Side-chain swaps in a nanobody against a lipoate protein ligase domain protein

The target is a lipoate protein ligase C-terminal domain-containing protein from Lactobacillales.

Target sequence, possibly a single domain: QRQMCIRDRYTIERNVRYPAGKISTFANVENSIIKNLKIYGDFFGIKDVQDIENLLIGCKYEYRDVFERLKTIDTTQYFSRMTVEEVAKAIVS

Starting nanobody binder, numbered sequentially along the chain: QVQLQESGGGLVQAGGSLRLSCAVSGIPVSDINSYWYRQAPGKQRELVAIIWKTGGTGYADSAKGRFTISRDNTKNTVYLQMDNLKPEDTAVYYCNATHDKKEYWGQGTQVTVSS

A model of the two together, with the target as the first chain:
Amino acid sequence: QRQMCIRDRYTIERNVRYPAGKISTFANVENSIIKNLKIYGDFFGIKDVQDIENLLIGCKYEYRDVFERLKTIDTTQYFSRMTVEEVAKAIVS
Amino acid sequence: QVQLQESGGGLVQAGGSLRLSCAVSGIPVSDINSYWYRQAPGKQRELVAIIWKTGGTGYADSAKGRFTISRDNTKNTVYLQMDNLKPEDTAVYYCNATHDKKEYWGQGTQVTVSS
Repeated sequence: QRQMCIRDRYTIERNVRYPAGKISTFANVENSIIKNLKIYGDFFGIKDVQDIENLLIGCKYEYRDVFERLKTIDTTQYFSRMTVEEVAKAIVS
Repeated sequence: QVQLQESGGGLVQAGGSLRLSCAVSGIPVSDINSYWYRQAPGKQRELVAIIWKTGGTGYADSAKGRFTISRDNTKNTVYLQMDNLKPEDTAVYYCNATHDKKEYWGQGTQVTVSS
């Protein structure tokens, strides 16, 4: 995406289809920081995806930062048969 | 006990406008993230608009420029203003909210846009 980054608040929609399910995300970003995150789709997990949404609040909206934050937990409990890399790419490219 | 109740749906001609309301009881709207979803027959339910408890808003690409989500903290109500309606906007629209890992849904309100 091409978003203005100067003090801007914006929301980015991403939709990614993996063999294990579709992940749709809306990230509310202010000054490159995730302020709010909504994750939904037809993926399966035994834990509530709100844990992931909350985990990433305050994270930079960049792949490496999101990936490293996600590695602190077992994401397969939220997204069955998906890798941390796949989950990170569904949130930020 | 949190309850969401939609209203404002109906039949409208293409190019017209409708305002949907979602009355929230049991919790202040400023404490929840609020969403409008819609589902047309035979299609997956899709997220249309978001207003986070912080006040930020987001829109699906299909809604940008035509739909506006807002809330009134005094009336404890979330709104979806829909302008320049098209037949493809025909769907049941659902109000949805999340708070502290709990999720709440309204019953839905039918919007029908005739050509």

Every structure and binding outcome here comes from computation, and none has been measured.

The first mutant carries W52F in the binder's CDR2, where Trp52 rests against target Thr11, Phe26, Asn28 and Asn36. This sequence is predicted to bind far more loosely than the starting nanobody, which remains the working design. No reliable pose emerges, so new contacts cannot be assigned, but a phenyl ring may cover too little of the surface spanned by the indole.

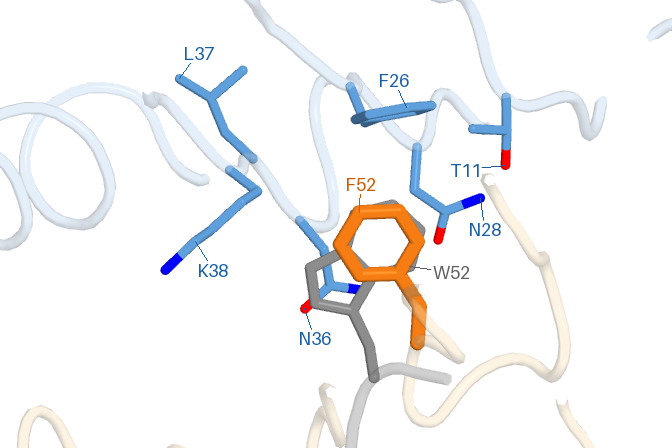
W52F, with the old side chain in gray, the new one in orange, and target residues including Thr11, Phe26, Asn28 and Asn36 in blue. Each close-up shows one of several predicted models, with close polar atoms joined by dashes; only those that persist from model to model count as bonds in the text.

The swap Y35F removes the hydroxyl from a CDR1 tyrosine that lies against target Lys38. In this mutant the modelled hold on the target is weaker, and the swap is dropped. Phe35 still meets Lys38, but binder Trp52 loses its packing against target Thr11. The hydroxyl may help position the surrounding interface.

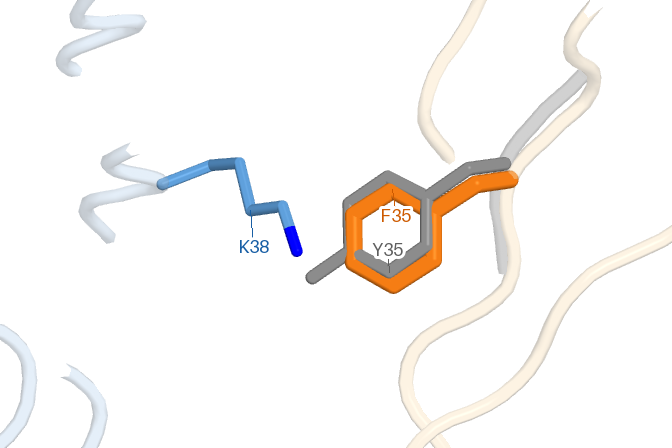
Y35F beside target Lys38.

G58Q adds a side chain to a CDR2 glycine that only grazes target Thr11. Predicted binding deteriorates sharply, so Gly58 stays. The mutant cannot be placed on the target with confidence. There may be no room for glutamine, or the backbone may need the flexibility of glycine.

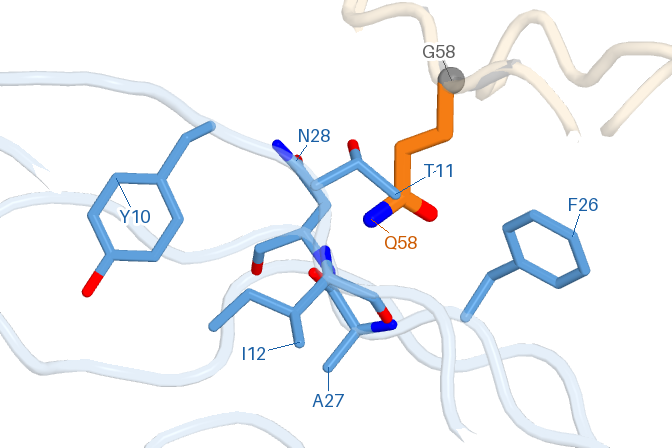
G58Q laid onto the working design's pose, near target residues including Thr11, Phe26 and Asn28.

W52A leaves only a methyl group where the binder's tryptophan meets target Thr11, Phe26, Asn28 and Asn36. The computed affinity falls far short of the working design's, and the swap is discarded. Although no dependable complex is available to inspect, alanine would presumably leave most of this patch uncovered.

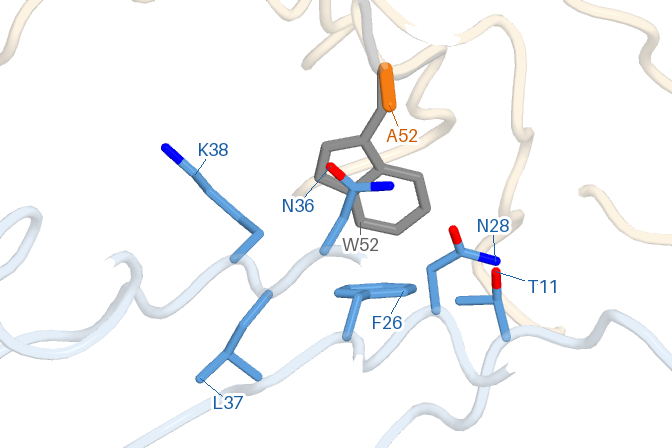
W52A overlaid on the earlier pose, with target Thr11, Phe26, Asn28 and Asn36 among the residues drawn.

In CDR3, D100Q neutralizes an aspartate that just brushes target Gln50. The sequence is predicted to bind about as tightly as the working design, which keeps Asp100. The new glutamine is equally peripheral. Binder Trp52 gains contact with target Lys38 and loses Thr11, while binder Ile50 parts from Lys38. The charge at position 100 appears to matter little.

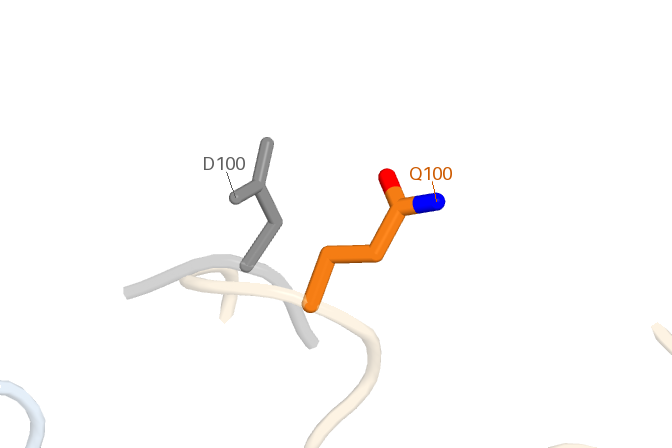
D100Q, with no target residue near enough to draw.

W52L puts a branched aliphatic group in place of the binder's indole, which lies across target Thr11, Phe26, Asn28 and Asn36. The mutant's predicted hold is much weaker, and tryptophan is retained. Its pose is uncertain, but the result suggests that hydrophobicity alone does not satisfy this site.

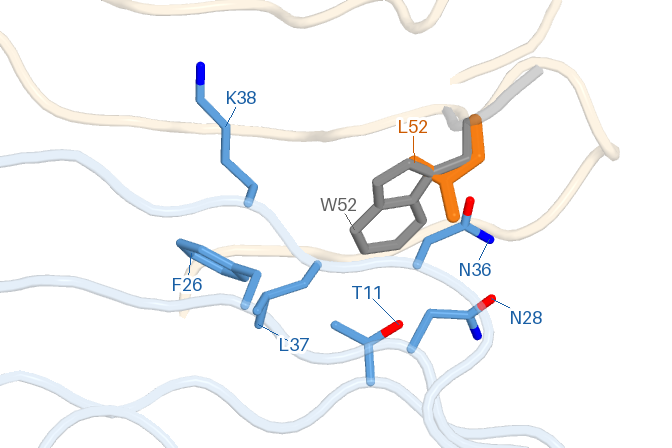
W52L on the earlier pose, facing target residues including Thr11, Phe26, Asn28 and Asn36.

N96Y enlarges a CDR3 asparagine that makes only glancing contact with target Lys38. Computed binding deteriorates greatly, leaving the working design unchanged. No trustworthy arrangement of the complex is found. The bulky ring might crowd Lys38 or neighbouring binder residues, since light contact need not mean spare room.

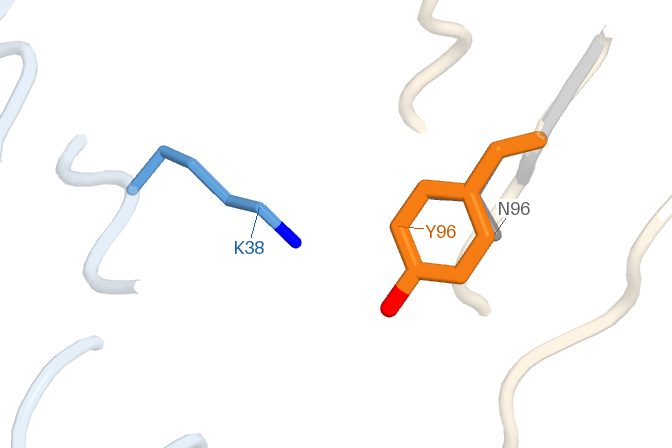
N96Y superimposed on the earlier pose, beside target Lys38.

T54E introduces a negative charge in CDR2, where Thr54 hydrogen-bonds to target Asn36. The expected affinity trails that of the working design, so threonine stays. Glu54 also bonds to Asn36, but the backbone hydrogen bond between binder Lys101 and target Gln50 disappears. Accommodating the longer side chain may disturb the fit elsewhere.

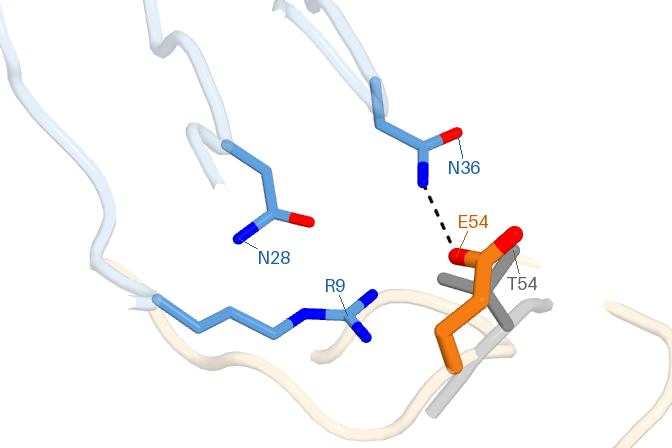
T54E with target Arg9, Asn28 and Asn36.

W52N offers a small amide to target Thr11, Phe26, Asn28 and Asn36, the partners of binder Trp52. This sequence is predicted to bind much more loosely and is set aside. It yields no well-defined pose. Although much of the patch is polar, hydrogen-bonding capacity apparently cannot replace a broad ring.

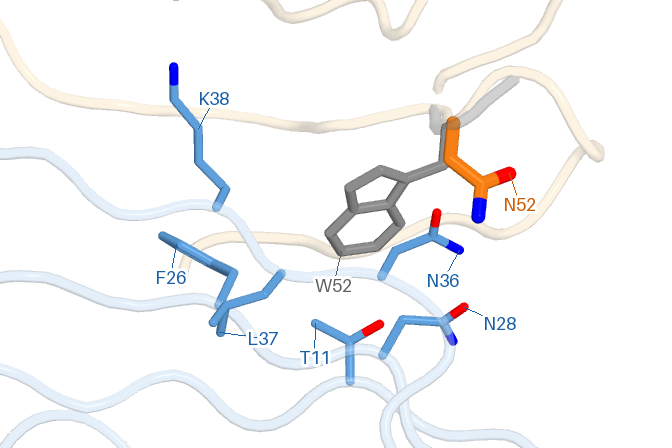
W52N placed on the earlier pose, among target residues including Thr11, Phe26, Asn28 and Asn36.

E103S alters a CDR3 glutamate that has no persistent contact with the target. The mutant's modelled hold is weaker, and Glu103 is kept. Serine makes no steady contact either, yet binder Lys101 loses its salt bridge to target Asp51. Binder Thr54 gives up its hydrogen bond to target Asn36 for a backbone bond to Arg9, binder Asn33 bonds to Asn36 instead, and binder Trp52 trades packing for a hydrogen bond at target Thr11. Glu103 may therefore act indirectly, perhaps by organizing CDR3.

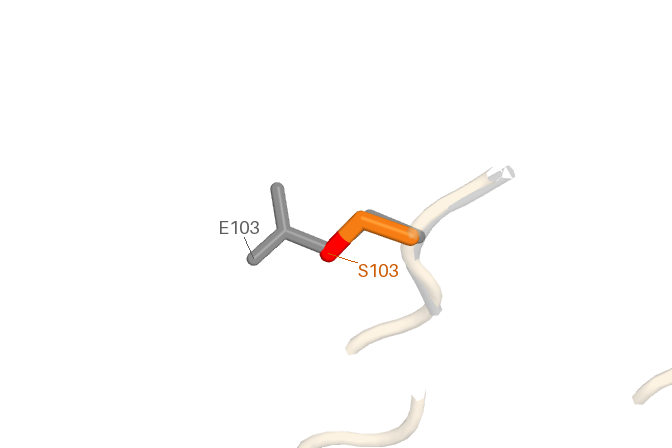
E103S, with the old binder laid onto the new pose and no target residue close enough to show.

Y59F takes the hydroxyl from a CDR2 tyrosine that skims target Glu13 and Phe26. Predicted binding improves, and this mutant becomes the working design. Phe59 touches the same residues just as lightly, so its contacts do not explain the gain.

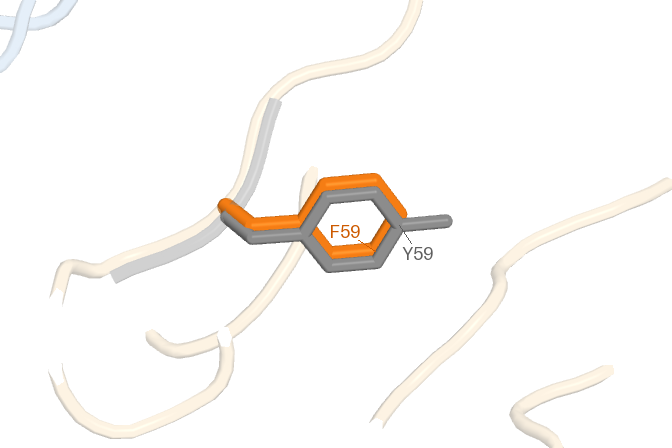
Y59F, with no target residue within drawing distance.

Y35F is next made alongside Phe59, again changing the binder tyrosine that leans on target Lys38. The computed affinity falls below that of the new working design, and Tyr35 stays. Phe35 keeps the lysine contact, but binder Ile50 separates from Lys38 and binder Ala60 from target Phe26, while binder Trp52 gains a hydrogen bond to target Thr11. A loss in both backgrounds supports a positioning role for the hydroxyl.

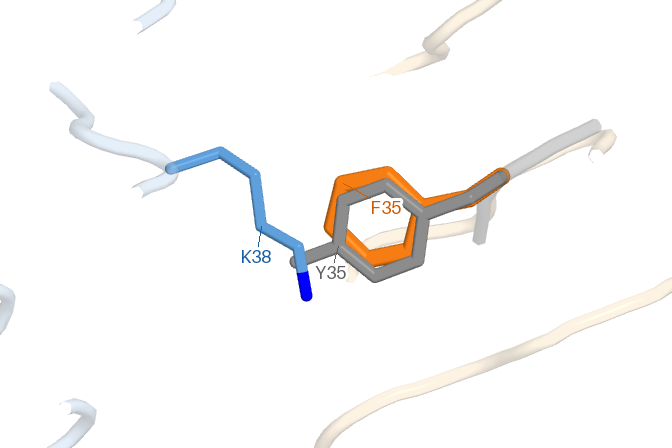
Y35F next to target Lys38.

W52Y substitutes a phenol for the binder's indole, which in the current working design contacts target Thr11, Asn28 and Asn36. The sequence is predicted to bind far more loosely and is not carried forward. No convincing pose results. An aromatic ring with a hydrogen-bond donor seems insufficient without the size and shape of tryptophan.

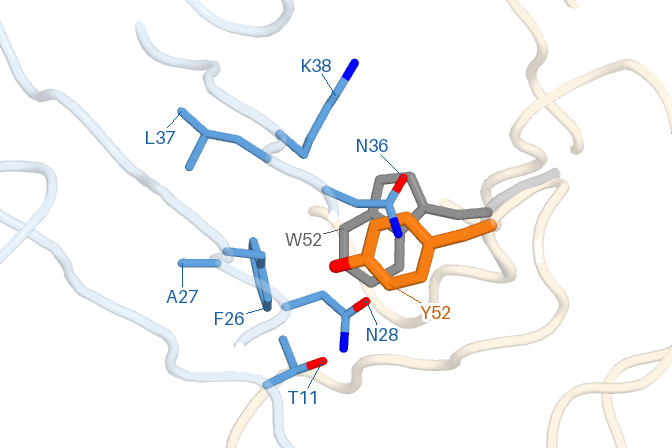
W52Y laid onto the working design's pose, near target residues including Thr11, Phe26, Asn28 and Asn36.

W52F, now in the Phe59 background, replaces the same binder tryptophan against target Thr11, Asn28 and Asn36. The modelled hold is again much weaker, so Trp52 remains. The binder's placement is once more unresolved, and the apparent need for the fused rings persists with either residue at position 59.

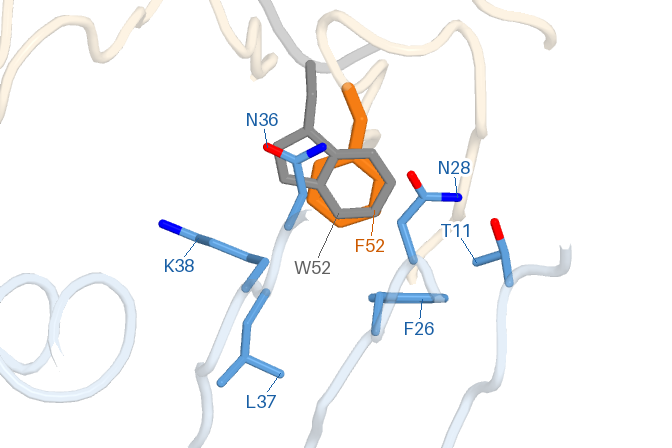
W52F with target Thr11, Phe26, Asn28, Asn36, Leu37 and Lys38.

I50P places proline in CDR2, where Ile50 presses against target Phe26 and Lys38. Predicted binding improves greatly, and the working design now carries both Pro50 and Phe59. Proline keeps the Phe26 contact and releases Lys38. Binder Gln44 gains a hydrogen bond to target Asp42, and binder Trp52 and Thr54 settle against target Phe26 and Asn36, respectively. The compact ring may allow a closer approach, or its restricted backbone may favor a suitable CDR2 shape.

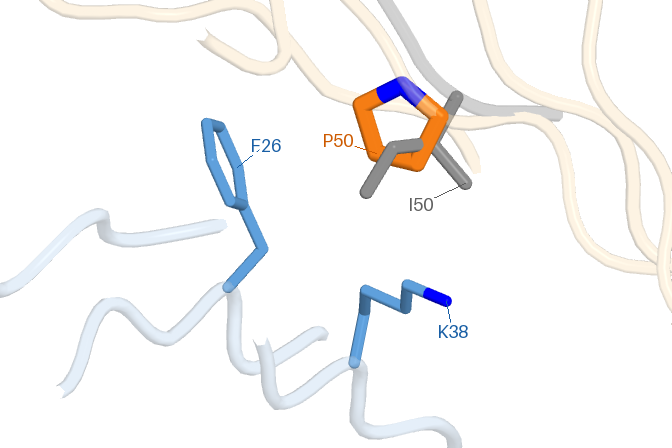
I50P with target Phe26 and Lys38.

Y35E puts a carboxylate where binder Tyr35 lies along target Lys38. The expected affinity is far below that of the working design, and the swap is rejected. Glu35 both contacts the lysine and forms a salt bridge with it, but binder Gln44 loses its bond to target Asp42, and binder Asp61 its packing against target Glu13. The charge pair probably cannot repay the loss of the ring and the cost of stripping water from a carboxylate.

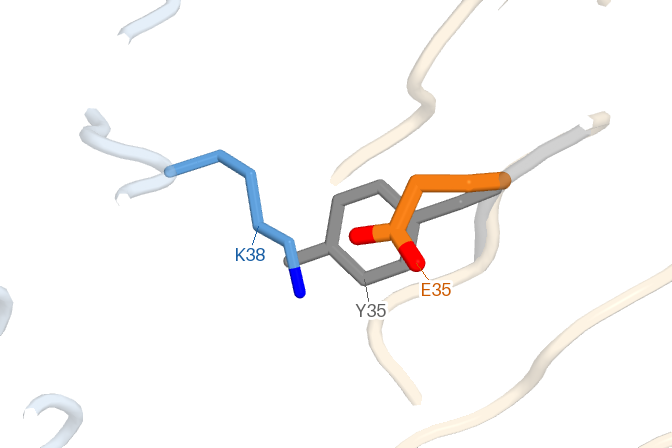
Y35E beside target Lys38.

F59I exchanges a binder ring that only brushes target Phe26 for a branched side chain. The sequence is predicted to bind with about the same tightness, and the working design keeps Phe59. Ile59 is similarly marginal, although binder Asp61 no longer rests against target Glu13. Aromaticity seems dispensable here, and both residues that fare well lack the hydroxyl of tyrosine.

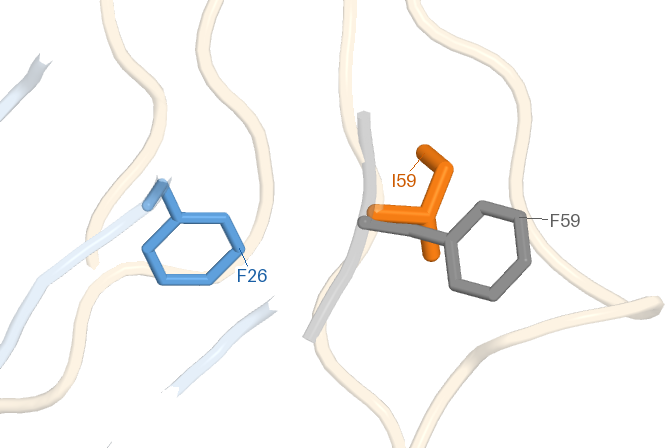
F59I near target Phe26.

P50L installs a larger, more flexible residue where binder Pro50 meets target Phe26. In this mutant the predicted hold is far weaker, so proline stays. Leu50 reaches both Phe26 and Lys38, and the pose shifts. Hydrogen bonds appear from binder Asn33, Tyr37 and Trp52 to target Asn36, Lys38 and Thr11, respectively. However, binder Tyr37 leaves target Tyr40, binder Leu47 leaves Lys38, and binder Gln44 loses its bond to target Asp42. Leucine, like isoleucine, may be too bulky for the seating that proline allows.

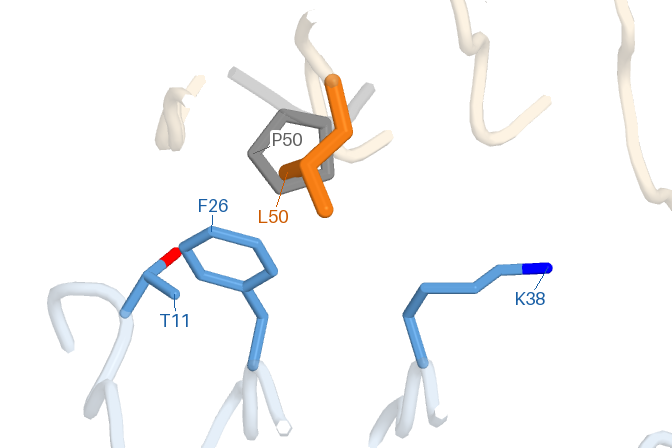
P50L with target Thr11, Phe26 and Lys38.

The best design overall combines I50P and Y59F. It is predicted to bind far better than the starting nanobody, and its interface is modelled with confidence.

Final sequence: QVQLQESGGGLVQAGGSLRLSCAVSGIPVSDINSYWYRQAPGKQRELVAPIWKTGGTGFADSAKGRFTISRDNTKNTVYLQMDNLKPEDTAVYYCNATHDKKEYWGQGTQVTVSS

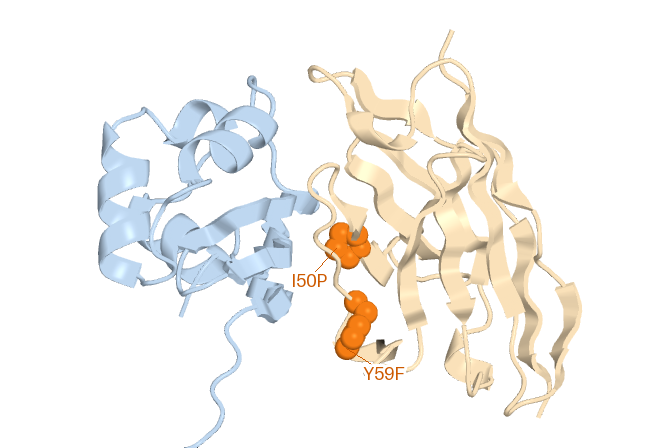
The whole final complex, with the target in pale blue, the binder in pale orange, and the side chains changed by I50P and Y59F as orange spheres.

Against this target, the predictions favor tryptophan at binder position 52, spread over target Thr11, Phe26, Asn28, Asn36 and Leu37, and a compact proline at 50 against Phe26. They also favor tyrosine at 35 along target Lys38, a short polar threonine at 54 bonded to target Asn36, and a nonpolar phenylalanine or isoleucine at 59.

Other modelled contacts come from positions that were not varied, so their preferences are less certain. In the binder's framework, Tyr37, Leu47 and Ala60 together cover target Tyr40, Phe26 and Lys38, and Gln44 bonds to target Asp42. Backbone hydrogen bonds join binder Leu47, Thr57, Asp61 and Lys101 to target Tyr40, Thr11, Glu13 and Gln50, respectively, and Lys101 pairs with target Asp51.

The predictions disfavor shrinking the binder's Trp52, adding bulk at 50, 58 or 96, placing glutamate at 35 or 54, removing the Tyr35 hydroxyl, and changing Glu103 to serine. Throughout, they favor preserving the close fit across this surface over gaining a salt bridge or hydrogen bond at its expense.